Biochemist: Let's start with the surface the binder covers. The target is a YCII-related domain-containing protein from Anaerolineae, and the binder is a nanobody. Both chains are numbered sequentially.

Target sequence: MPAGRICWGCGSKPLLKKVSGTASNRVSGDKPVSEIKYFTYVIHPTRPAMLTEGPTPQEAEIISNHFDYLKALVDQGVGIFVGRTLTTDEHTFGITVFQADSEEAAREIMNGDPAVIAGVMRAELFPFKIVLAGKIP

Starting nanobody sequence: EVKLVESGGGLVQPGGSLRLSCAASGSGSYMFTMGWYRQTPGKQRDLVADISSYGRTNYGDSVKGRFTISRDNTKNTVYLQMNSLKPEDTAVYYCYGESFSEEEYWGQGTQVTVSS

This is the structural model for those sequences.
Amino acid sequence: MPAGRICWGCGSKPLLKKVSGTASNRVSGDKPVSEIKYFTYVIHPTRPAMLTEGPTPQEAEIISNHFDYLKALVDQGVGIFVGRTLTTDEHTFGITVFQADSEEAAREIMNGDPAVIAGVMRAELFPFKIVLAGKIP
Amino acid sequence: EVKLVESGGGLVQPGGSLRLSCAASGSGSYMFTMGWYRQTPGKQRDLVADISSYGRTNYGDSVKGRFTISRDNTKNTVYLQMNSLKPEDTAVYYCYGESFSEEEYWGQGTQVTVSS
């Protein structure tokens, strides 16, 4: 398998529950509650030939750091899932769905990605709603 | 067309070492993942080890700690260092390559025999 699969629902991170309209009804041993907000950022390679002709040594290092960044987000319970298309044309993208307290916080997460910082990937942030989630077979 | 060419197989005594190499050549021969599978007669091919072009590795449980995979992206070549070889490592070892789009490529195989 290339760069490892992302396992939805693996580990201790639960799929976030719908909030039924008041924060007062959702109490656990967790931190004080606000409504959970989801975001996604979508990345595209700035040099598409990286995918078909291979990375430069610098690109390989940056993408390795990028993977570690995404893995840390997932391990911390911030990242919900990470995936990529299996295409190599101009429609190729990667996607990171995650939670954050605000659009400002979400943008800091996107802009903290080593691939975005180094310009190996360009990125765009969107507010996001998880409408349905299935099990990964 | 893409070709994967293996080398380095052979006969070795238990406890010995071998180093396998596999070079990918041809137009579009960059492989996102390269690695090795092995097969004994009558069984399916099993993952031995693989490595991405970004340096991420996976190992089969039976070879962890004894085998080391590496690659040289500039030579489009993957290497498998096999140490502390056991008779159960006897198999045909196939080079494996996978494009970014997960198109699979296989070498013709090289025999490794561990016997006294």
């Amino acid at each position: 398998m290339p760069a490892g699969r992302i396992c939805w629902g693996c580990g201790s991170k639960p799929l976030l529950k719908k909030v039924s309209g008041t924060a007062s009804n959702r109490v656990s041993g967790d931190k004080p509650v606000s409504e959970i907000k989801y975001f996604t950022y979508v990345i595209h390679p700035t040099r598409p030939a990286m995918l078909t002709e291979g990375p430069t040594p610098q690109e390989a290092e940056i993408i390795s750091n990028h993977f570690d960044y995404l893995k840390a987000l997932v391990d911390q319970g911030v990242g919900i899932f990470v995936g990529r298309t299996l295409t190599t044309d101009e429609h190729t993208f990667g996607i990171t769905v995650f939670q954050a307290d605000s659009e400002e916080a979400a943008r800091e997460i996107m802009n903290g990605d080593p691939a975005v910082i180094a310009g190996v990937m360009r990125a765009e942030l969107f507010p996001f709603k998880i409408v349905l989630a299935g099990k990964i077979p | 067309e893409v070709k994967l060419v293996e080398s380095g197989g052979g006969l070795v005594q238990p406890g010995g070492s071998l180093r396998l190499s596999c070079a990918a050549s041809g137009s579009g021969s960059y492989m996102f993942t390269m690695g090795w599978y092995r097969q004994t007669p009558g069984k399916q091919r099993d993952l031995v080890a693989d490595i991405s072009s970004y340096g991420r590795t996976n190992y089969g449980d039976s070879v962890k700690g004894r085998f080391t995979i590496s690659r040289d992206n500039t030579k489009n070549t993957v290497y498998l260092q096999m140490n502390s070889l056991k008779p159960e490592d006897t198999a045909v070892y196939y080079c494996y390559g996978e494009s970014f789009s997960e198109e699979e490529y296989w070498g013709q195989g090289t025999q490794v025999t561990v016997s006294s």

What does the nanobody sit on?

Structural biologist: Mostly two helical stretches of the target, Met50 to Glu53 and Ala60 to Lys71, with the Gly54-Pro55 turn between them. Beside these lie strand residues Arg84 and Thr85 and the loop from Leu86 to Thr88. So there are greasy patches, hydroxyls and a positive charge at Arg84. In the starting model, Tyr30 in CDR1 covers the first helix and the turn, CDR2 reaches the second helix, and CDR3 lies along Arg84 and the loop. None of this has been tested at the bench: the structures and the outcomes alike are computed predictions.

Biochemist: The first step is a single mutation in CDR3, Phe100Tyr. In the parent, Phe100 lies against the target's Leu51, Arg84, Thr87 and Thr88, and its backbone hydrogen-bonds to Arg84. What does adding a hydroxyl to that ring do?

Structural biologist: The mutation is favored by the calculation, so Tyr100 is carried forward. The listed contacts are the same as before, backbone hydrogen bond included, although the modelled pose shifts. The contacts therefore don't explain the gain. One inference is that a ring with a polar edge suits a site mixing Leu51 with Arg84 and two threonines.

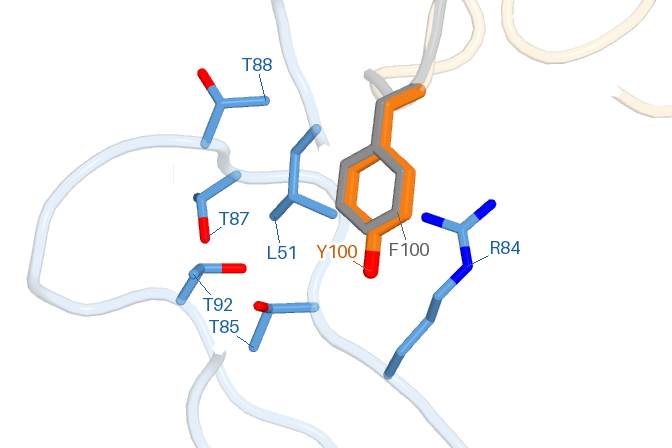
Close-up of Phe100Tyr, with the old side chain in gray, the new one in orange and the target's Leu51, Arg84, Thr85, Thr87, Thr88 and Thr92 in blue. In every panel, a dashed line is a polar contact in that particular model; the description keeps to bonds found in a majority of the models.

Biochemist: Next door is Ser101, whose side chain hydrogen-bonds to the backbone of the target's Leu86. The next step is Ser101Phe. How does a large aromatic fare there?

Structural biologist: It is strongly disfavored by the calculation, and the parent keeps Ser101. The model doesn't place Phe101 reliably, so its contacts can't be read. The likely reason is bulk: phenylalanine is far larger than serine and can't replace its side-chain hydrogen bond.

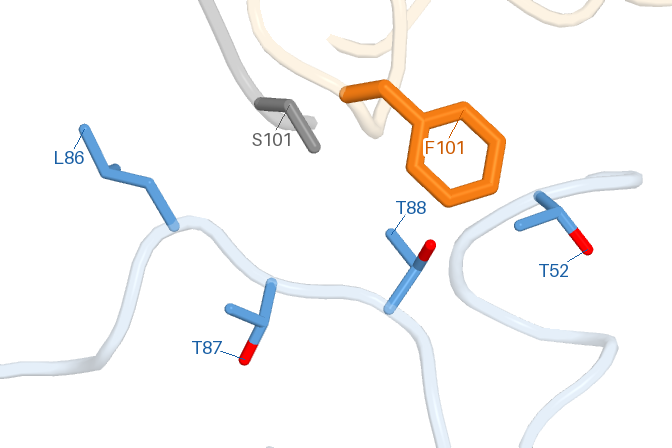
Close-up of Ser101Phe, the variant laid onto the earlier design's pose, with the target's Thr52, Leu86, Thr87 and Thr88.

Biochemist: Now two mutations together, Phe32Asp in CDR1 and Tyr54Trp in CDR2. Phe32 only grazes the target's Arg84, while Tyr54 rests on Ala60, Ile63 and Ser64 of the second helix. What happens to the pair?

Structural biologist: The calculation favors the pair, and both mutations join the parent. Trp54 keeps all three of Tyr54's contacts and adds the target's Phe67. Asp32 still only grazes Arg84, and Tyr30 loses its contact with Leu51 in this model. The larger aromatic surface on the helix is a plausible source of the gain, but an acidic residue near Arg84 could also help, and this step can't separate them.

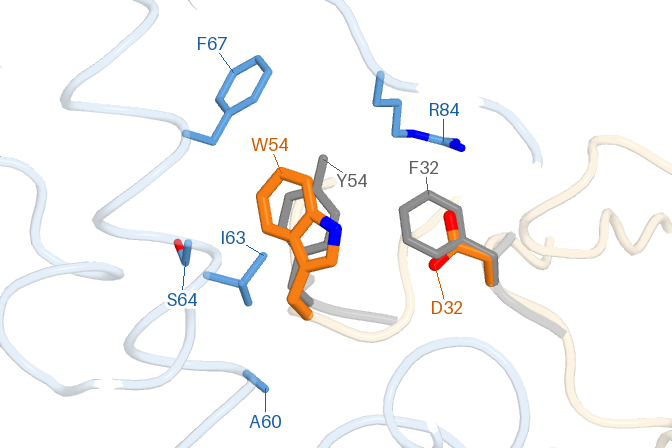
Close-up of Tyr54Trp and Phe32Asp with the target's Ala60, Ile63, Ser64, Phe67 and Arg84.

Biochemist: The following step returns to position 101 with Ser101Ile, alongside Ser52Thr in CDR2. Ser101 still has its side-chain hydrogen bond to the backbone of Leu86, and Ser52 has no steady contact with the target. Does this combination hold up?

Structural biologist: Yes, it is favored by the calculation, and the parent now carries Thr52 and Ile101. Ile101 gives up the hydrogen bond and lies against the target's Leu86 and Thr87 instead. Thr52 still touches nothing steadily. My inference is that a mid-sized greasy side chain suits Leu86, though Thr52 may contribute too.

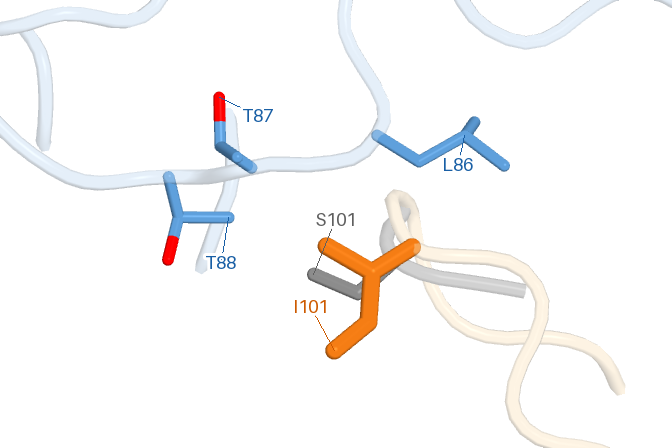
Close-up of Ser101Ile, the old binder laid onto the new pose, with the target's Leu86, Thr87 and Thr88.

Biochemist: Then Arg56Ser in CDR2 comes with Tyr100Phe. In the current parent, Arg56 lies along the target's Phe67, and Tyr100 covers Leu51, Arg84, Thr87 and Thr88, with its backbone bonded to Arg84. What is the verdict?

Structural biologist: Strongly disfavored by the calculation, so the parent stands. Ser56 has no steady contact with the target. Phe100 keeps Tyr100's contacts and even adds Thr92, and Asp32 gains a salt bridge with Arg84 as the pose shifts. Those gains evidently don't compensate. Serine is too short to replace arginine's cover over Phe67, which may matter, but the loss of the Tyr100 hydroxyl is mixed in.

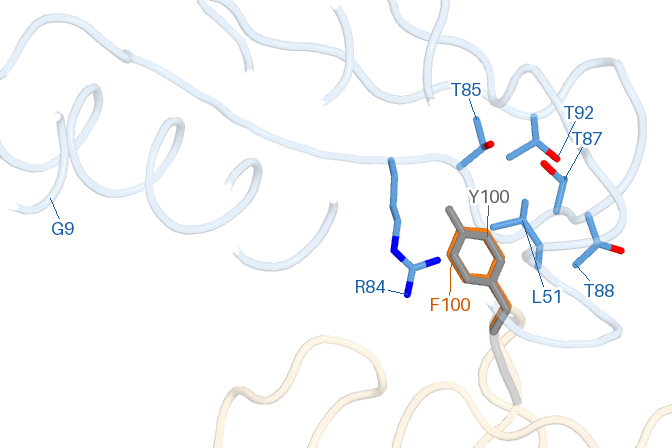
Close-up of Tyr100Phe with the target's Gly9, Leu51, Arg84, Thr85, Thr87, Thr88 and Thr92.

Biochemist: Position 30 comes up next, with Tyr30His and Arg56Thr together. Tyr30 spans the target's Leu51, Thr52, Glu53, Gly54 and Pro55, and Arg56 lies on Phe67. How does the calculation see it?

Structural biologist: This pair is strongly disfavored, and neither mutation is kept. The model can't settle where His30 or Thr56 sits, so there are no new contacts to interpret. Both replacements are smaller than the originals, so lost coverage is a fair guess, without saying which one matters more.

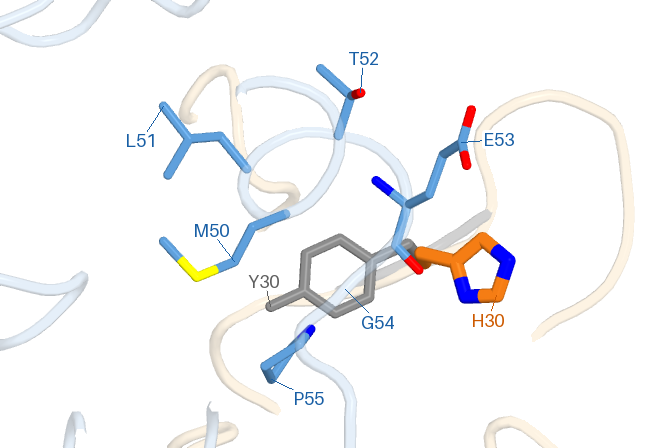
Close-up of Tyr30His, the variant laid onto the earlier design's pose, with the target's Met50, Leu51, Thr52, Glu53, Gly54 and Pro55.

Biochemist: What if position 30 becomes a long, charged residue? This step is Tyr30Arg with Tyr100Phe, so it alters both the aromatic on the first helix and turn and the one by Arg84.

Structural biologist: The calculation disfavors it strongly, leaving the parent unchanged. The nanobody adopts a different pose: Arg30 hydrogen-bonds to the target's Thr88, and Phe100 touches only Leu86 and Thr88. The first helix and the turn lose their aromatic cover. A flexible charged chain is probably a poor stand-in for tyrosine there, but Phe100 shares the blame.

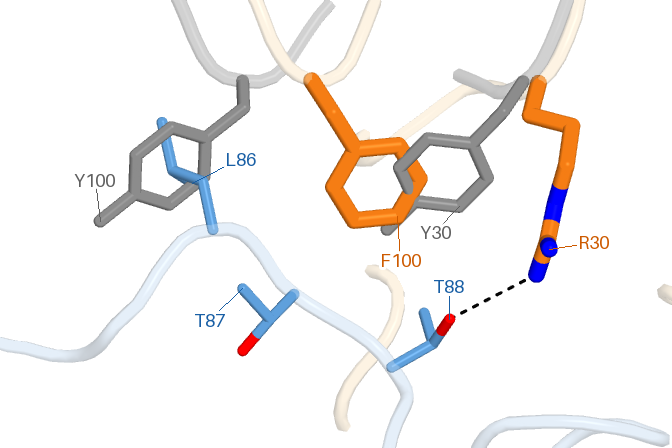
Close-up of Tyr100Phe and Tyr30Arg, the old binder laid onto the new pose, with the target's Leu86, Thr87 and Thr88.

Biochemist: Another step combines Trp54Tyr with Tyr100Phe. Trp54 covers the target's Ala60, Ile63, Ser64 and Phe67, and Tyr100 has its usual place beside Arg84. Where does that land?

Structural biologist: It is strongly disfavored by the calculation, so Trp54 and Tyr100 both stay. Tyr54 loses Phe67, while Phe100 keeps every listed contact of Tyr100. The pose shifts, and Arg56 gains a salt bridge with the target's Asp68 and hydrogen bonds to Ser64. Even so, the new polar contacts don't rescue the design. The smaller aromatic surface at position 54 may be part of the reason.

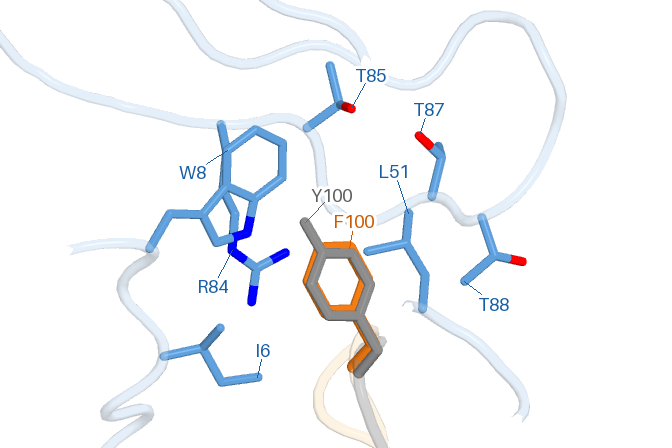
Close-up of Tyr100Phe with the target's Ile6, Trp8, Leu51, Arg84, Thr85, Thr87 and Thr88.

Biochemist: Now two CDR1 mutations, Tyr30Ser and Asp32His. Tyr30 has its broad contact from Leu51 to Pro55, and Asp32 just grazes Arg84. What follows?

Structural biologist: Another strongly disfavored result, and the parent is retained. The side chain of Ser30 hydrogen-bonds to the backbone of the target's Glu53 and Gly54, but it touches only Glu53 otherwise. His32 still just grazes Arg84. The likely cost is Tyr30's wide surface, which a small polar residue can't supply, though the change at 32 may add to it.

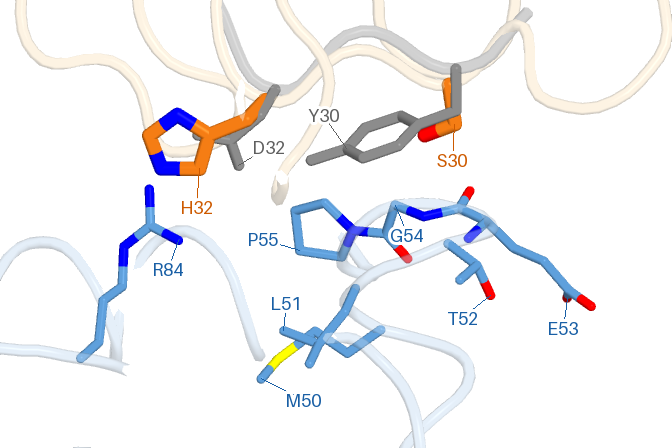
Close-up of Tyr30Ser and Asp32His with the target's Met50, Leu51, Thr52, Glu53, Gly54, Pro55 and Arg84.

Biochemist: Arg56Leu and Tyr100Ser arrive together next. One puts a greasy side chain where Arg56 rests on Phe67; the other replaces the Tyr100 ring with a very small group.

Structural biologist: The calculation strongly disfavors the combination, and the parent is unchanged. Leu56 actually touches more of the target's helix, Ile63 as well as Phe67. Ser100, however, only brushes Leu86, and its backbone bond to Arg84 is gone. The lost ring looks the likelier cause, but the pair can't prove it.

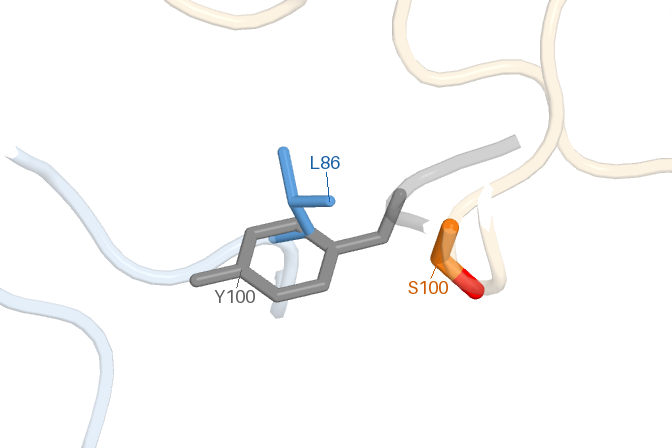
Close-up of Tyr100Ser, the old binder laid onto the new pose, with the target's Leu86.

Biochemist: Would a bigger aromatic at position 100 do? This step is Tyr100Trp, again with Trp54Tyr, which reduces the aromatic on the second helix.

Structural biologist: Taken together they are strongly disfavored, and the parent carries on. Trp100 keeps the target's Leu51, Arg84 and Thr88 and the backbone bond to Arg84, and its side chain hydrogen-bonds to the backbone of Thr87. Tyr54 loses Phe67, while Arg56 gains a salt bridge with Asp68. The contacts don't account for so large a drop; excess size at position 100 is possible, as is the loss of Trp54.

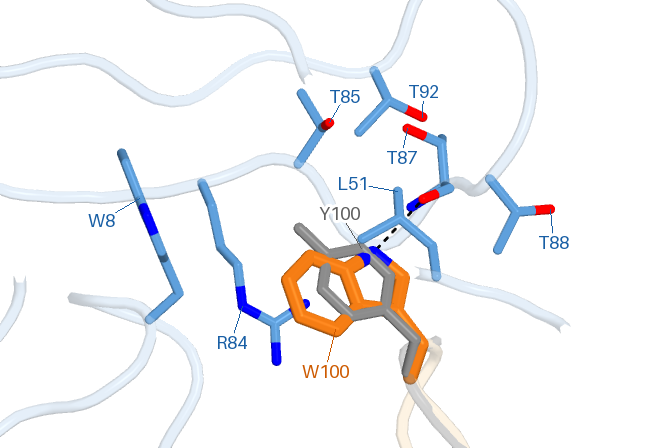
Close-up of Tyr100Trp with the target's Trp8, Leu51, Arg84, Thr85, Thr87, Thr88 and Thr92.

Biochemist: Next, Tyr100Val is paired with Asp50Glu in CDR2. Asp50 has no steady contact with the target, so Tyr100 is the residue with contacts to lose.

Structural biologist: That step is strongly disfavored by the calculation too, and Asp50 and Tyr100 remain. Val100 keeps the backbone bond to Arg84 but touches only Leu51 with its side chain. Glu50 still contacts nothing steadily. The small aliphatic group probably leaves too much of the site uncovered, though a role for Glu50 isn't excluded.

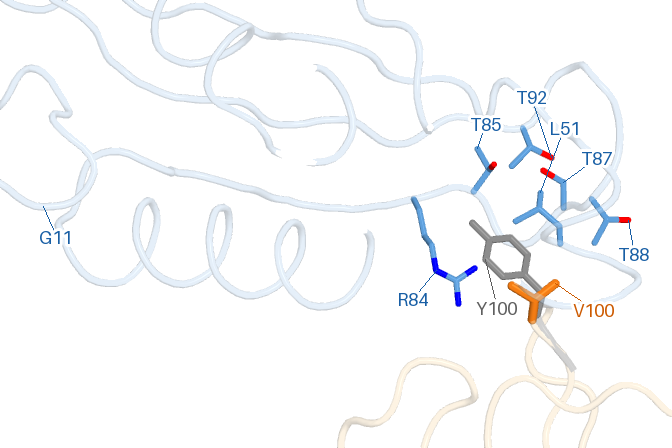
Close-up of Tyr100Val with the target's Gly11, Leu51, Arg84, Thr85, Thr87, Thr88 and Thr92.

Biochemist: The next pair, Tyr30Ser and Tyr100His, replaces both tyrosines, the one over the first helix and turn and the one by Arg84. How does it compare?

Structural biologist: Far behind the parent: the calculation strongly disfavors it. In a different pose, Ser30 has no steady contact, and the His100 side chain hydrogen-bonds to the backbone of the target's Leu86. One polar bond probably can't make up for two large aromatic contacts.

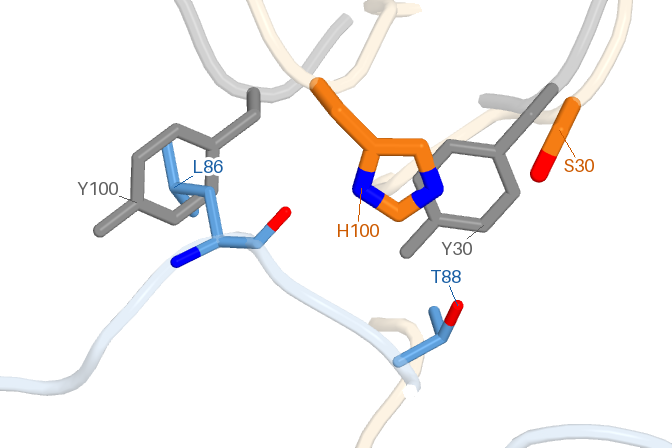
Close-up of Tyr100His and Tyr30Ser, the old binder laid onto the new pose, with the target's Leu86 and Thr88.

Biochemist: Tyr30Ala comes with Thr52Ser. The binder's Thr52 has no steady contact with the target, whereas Tyr30 has five. What does the calculation say?

Structural biologist: Strongly disfavored, so both parent residues stay. Ala30 touches only the target's Glu53, and Ser52 contacts nothing steadily. Asp32 gains a salt bridge with Arg84 as the pose shifts, without saving the design. The loss of the tyrosine's surface is the natural suspect, since the other mutation sits off the interface, but that remains an inference.

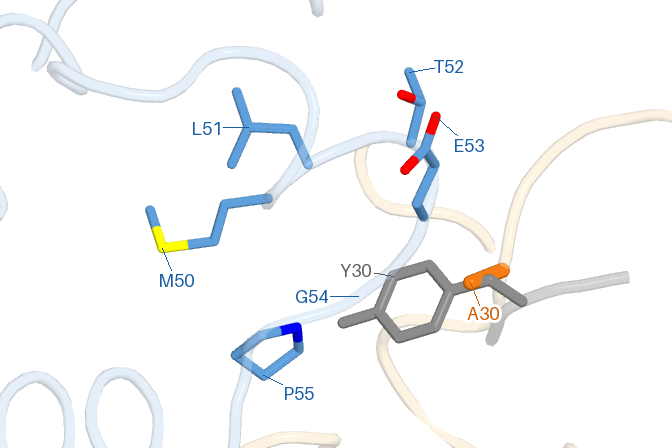
Close-up of Tyr30Ala with the target's Met50, Leu51, Thr52, Glu53, Gly54 and Pro55.

Biochemist: And two leucines, Asp32Leu and Ser53Leu? Asp32 grazes Arg84, and Ser53 in CDR2 rests on the target's Pro55.

Structural biologist: The calculation strongly disfavors them as a pair, and the parent keeps Asp32 and Ser53. Leu32 still grazes Arg84 and Leu53 still rests on Pro55, so the contacts don't explain the result. Losing a negative charge near Arg84 may hurt, but that is only a possibility.

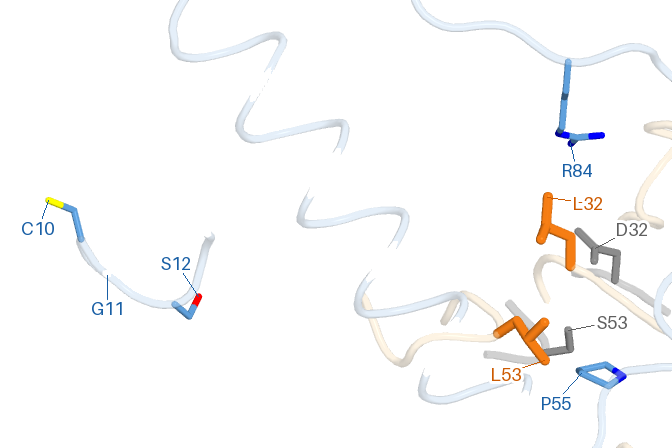
Close-up of Ser53Leu and Asp32Leu with the target's Cys10, Gly11, Ser12, Pro55 and Arg84.

Biochemist: Then there is Arg56Ser with Tyr100Lys, which removes a positive charge near Phe67 and places one near Arg84.

Structural biologist: This is strongly disfavored by the calculation, and the parent stays as it is. Ser56 has no steady contact. Lys100 keeps the backbone bond to Arg84 and touches Arg84 and Thr88, but loses Leu51 and Thr87. Its charge also sits close to the like charge of Arg84, a probable penalty, with the loss of Arg56 mixed in.

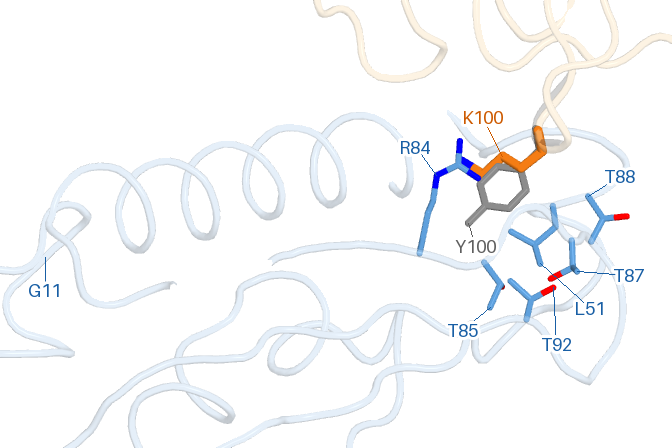
Close-up of Tyr100Lys with the target's Gly11, Leu51, Arg84, Thr85, Thr87, Thr88 and Thr92.

Biochemist: So which design is the overall best?

Structural biologist: The parent that has stood since Ser52Thr and Ser101Ile were added. It also carries Phe32Asp, Tyr54Trp and Phe100Tyr, and the calculation strongly favors it over the starting design.

Best design sequence: EVKLVESGGGLVQPGGSLRLSCAASGSGSYMDTMGWYRQTPGKQRDLVADITSWGRTNYGDSVKGRFTISRDNTKNTVYLQMNSLKPEDTAVYYCYGESYIEEEYWGQGTQVTVSS

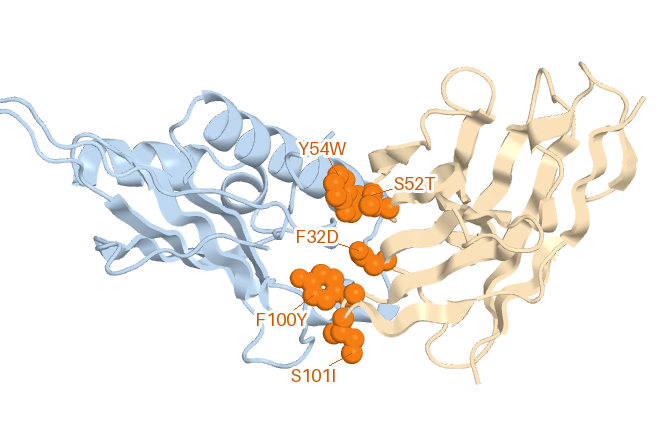
The whole final complex, with the target in pale blue, the binder in pale orange and the side chains that differ from the start as orange spheres.

Biochemist: What, then, does this target want from a binder?

Structural biologist: The predictions favor broad aromatic cover at three binder positions. Tyrosine at 30 spans the target's first helix and the Gly54-Pro55 turn; histidine, arginine, serine and alanine all fare badly there, though always alongside another mutation. Tryptophan at 54 covers the second helix from Ala60 to Phe67, and both returns to tyrosine lose, again in company. At 100, tyrosine beats phenylalanine when tested alone in the starting design. Every later replacement there, whether small, charged or larger, belongs to a losing pair.

Biochemist: And the supporting positions?

Structural biologist: At 101, the predictions favor isoleucine against Leu86, while phenylalanine on its own is clearly unfavorable. Arginine at 56 looks worth keeping over Phe67, and aspartate at 32 near Arg84, but neither is isolated. What to avoid is trading aromatic surface for a few polar bonds, placing positive charge by Arg84, or crowding Leu86. Extra contacts alone are no guarantee, as several losing designs gain salt bridges or hydrogen bonds.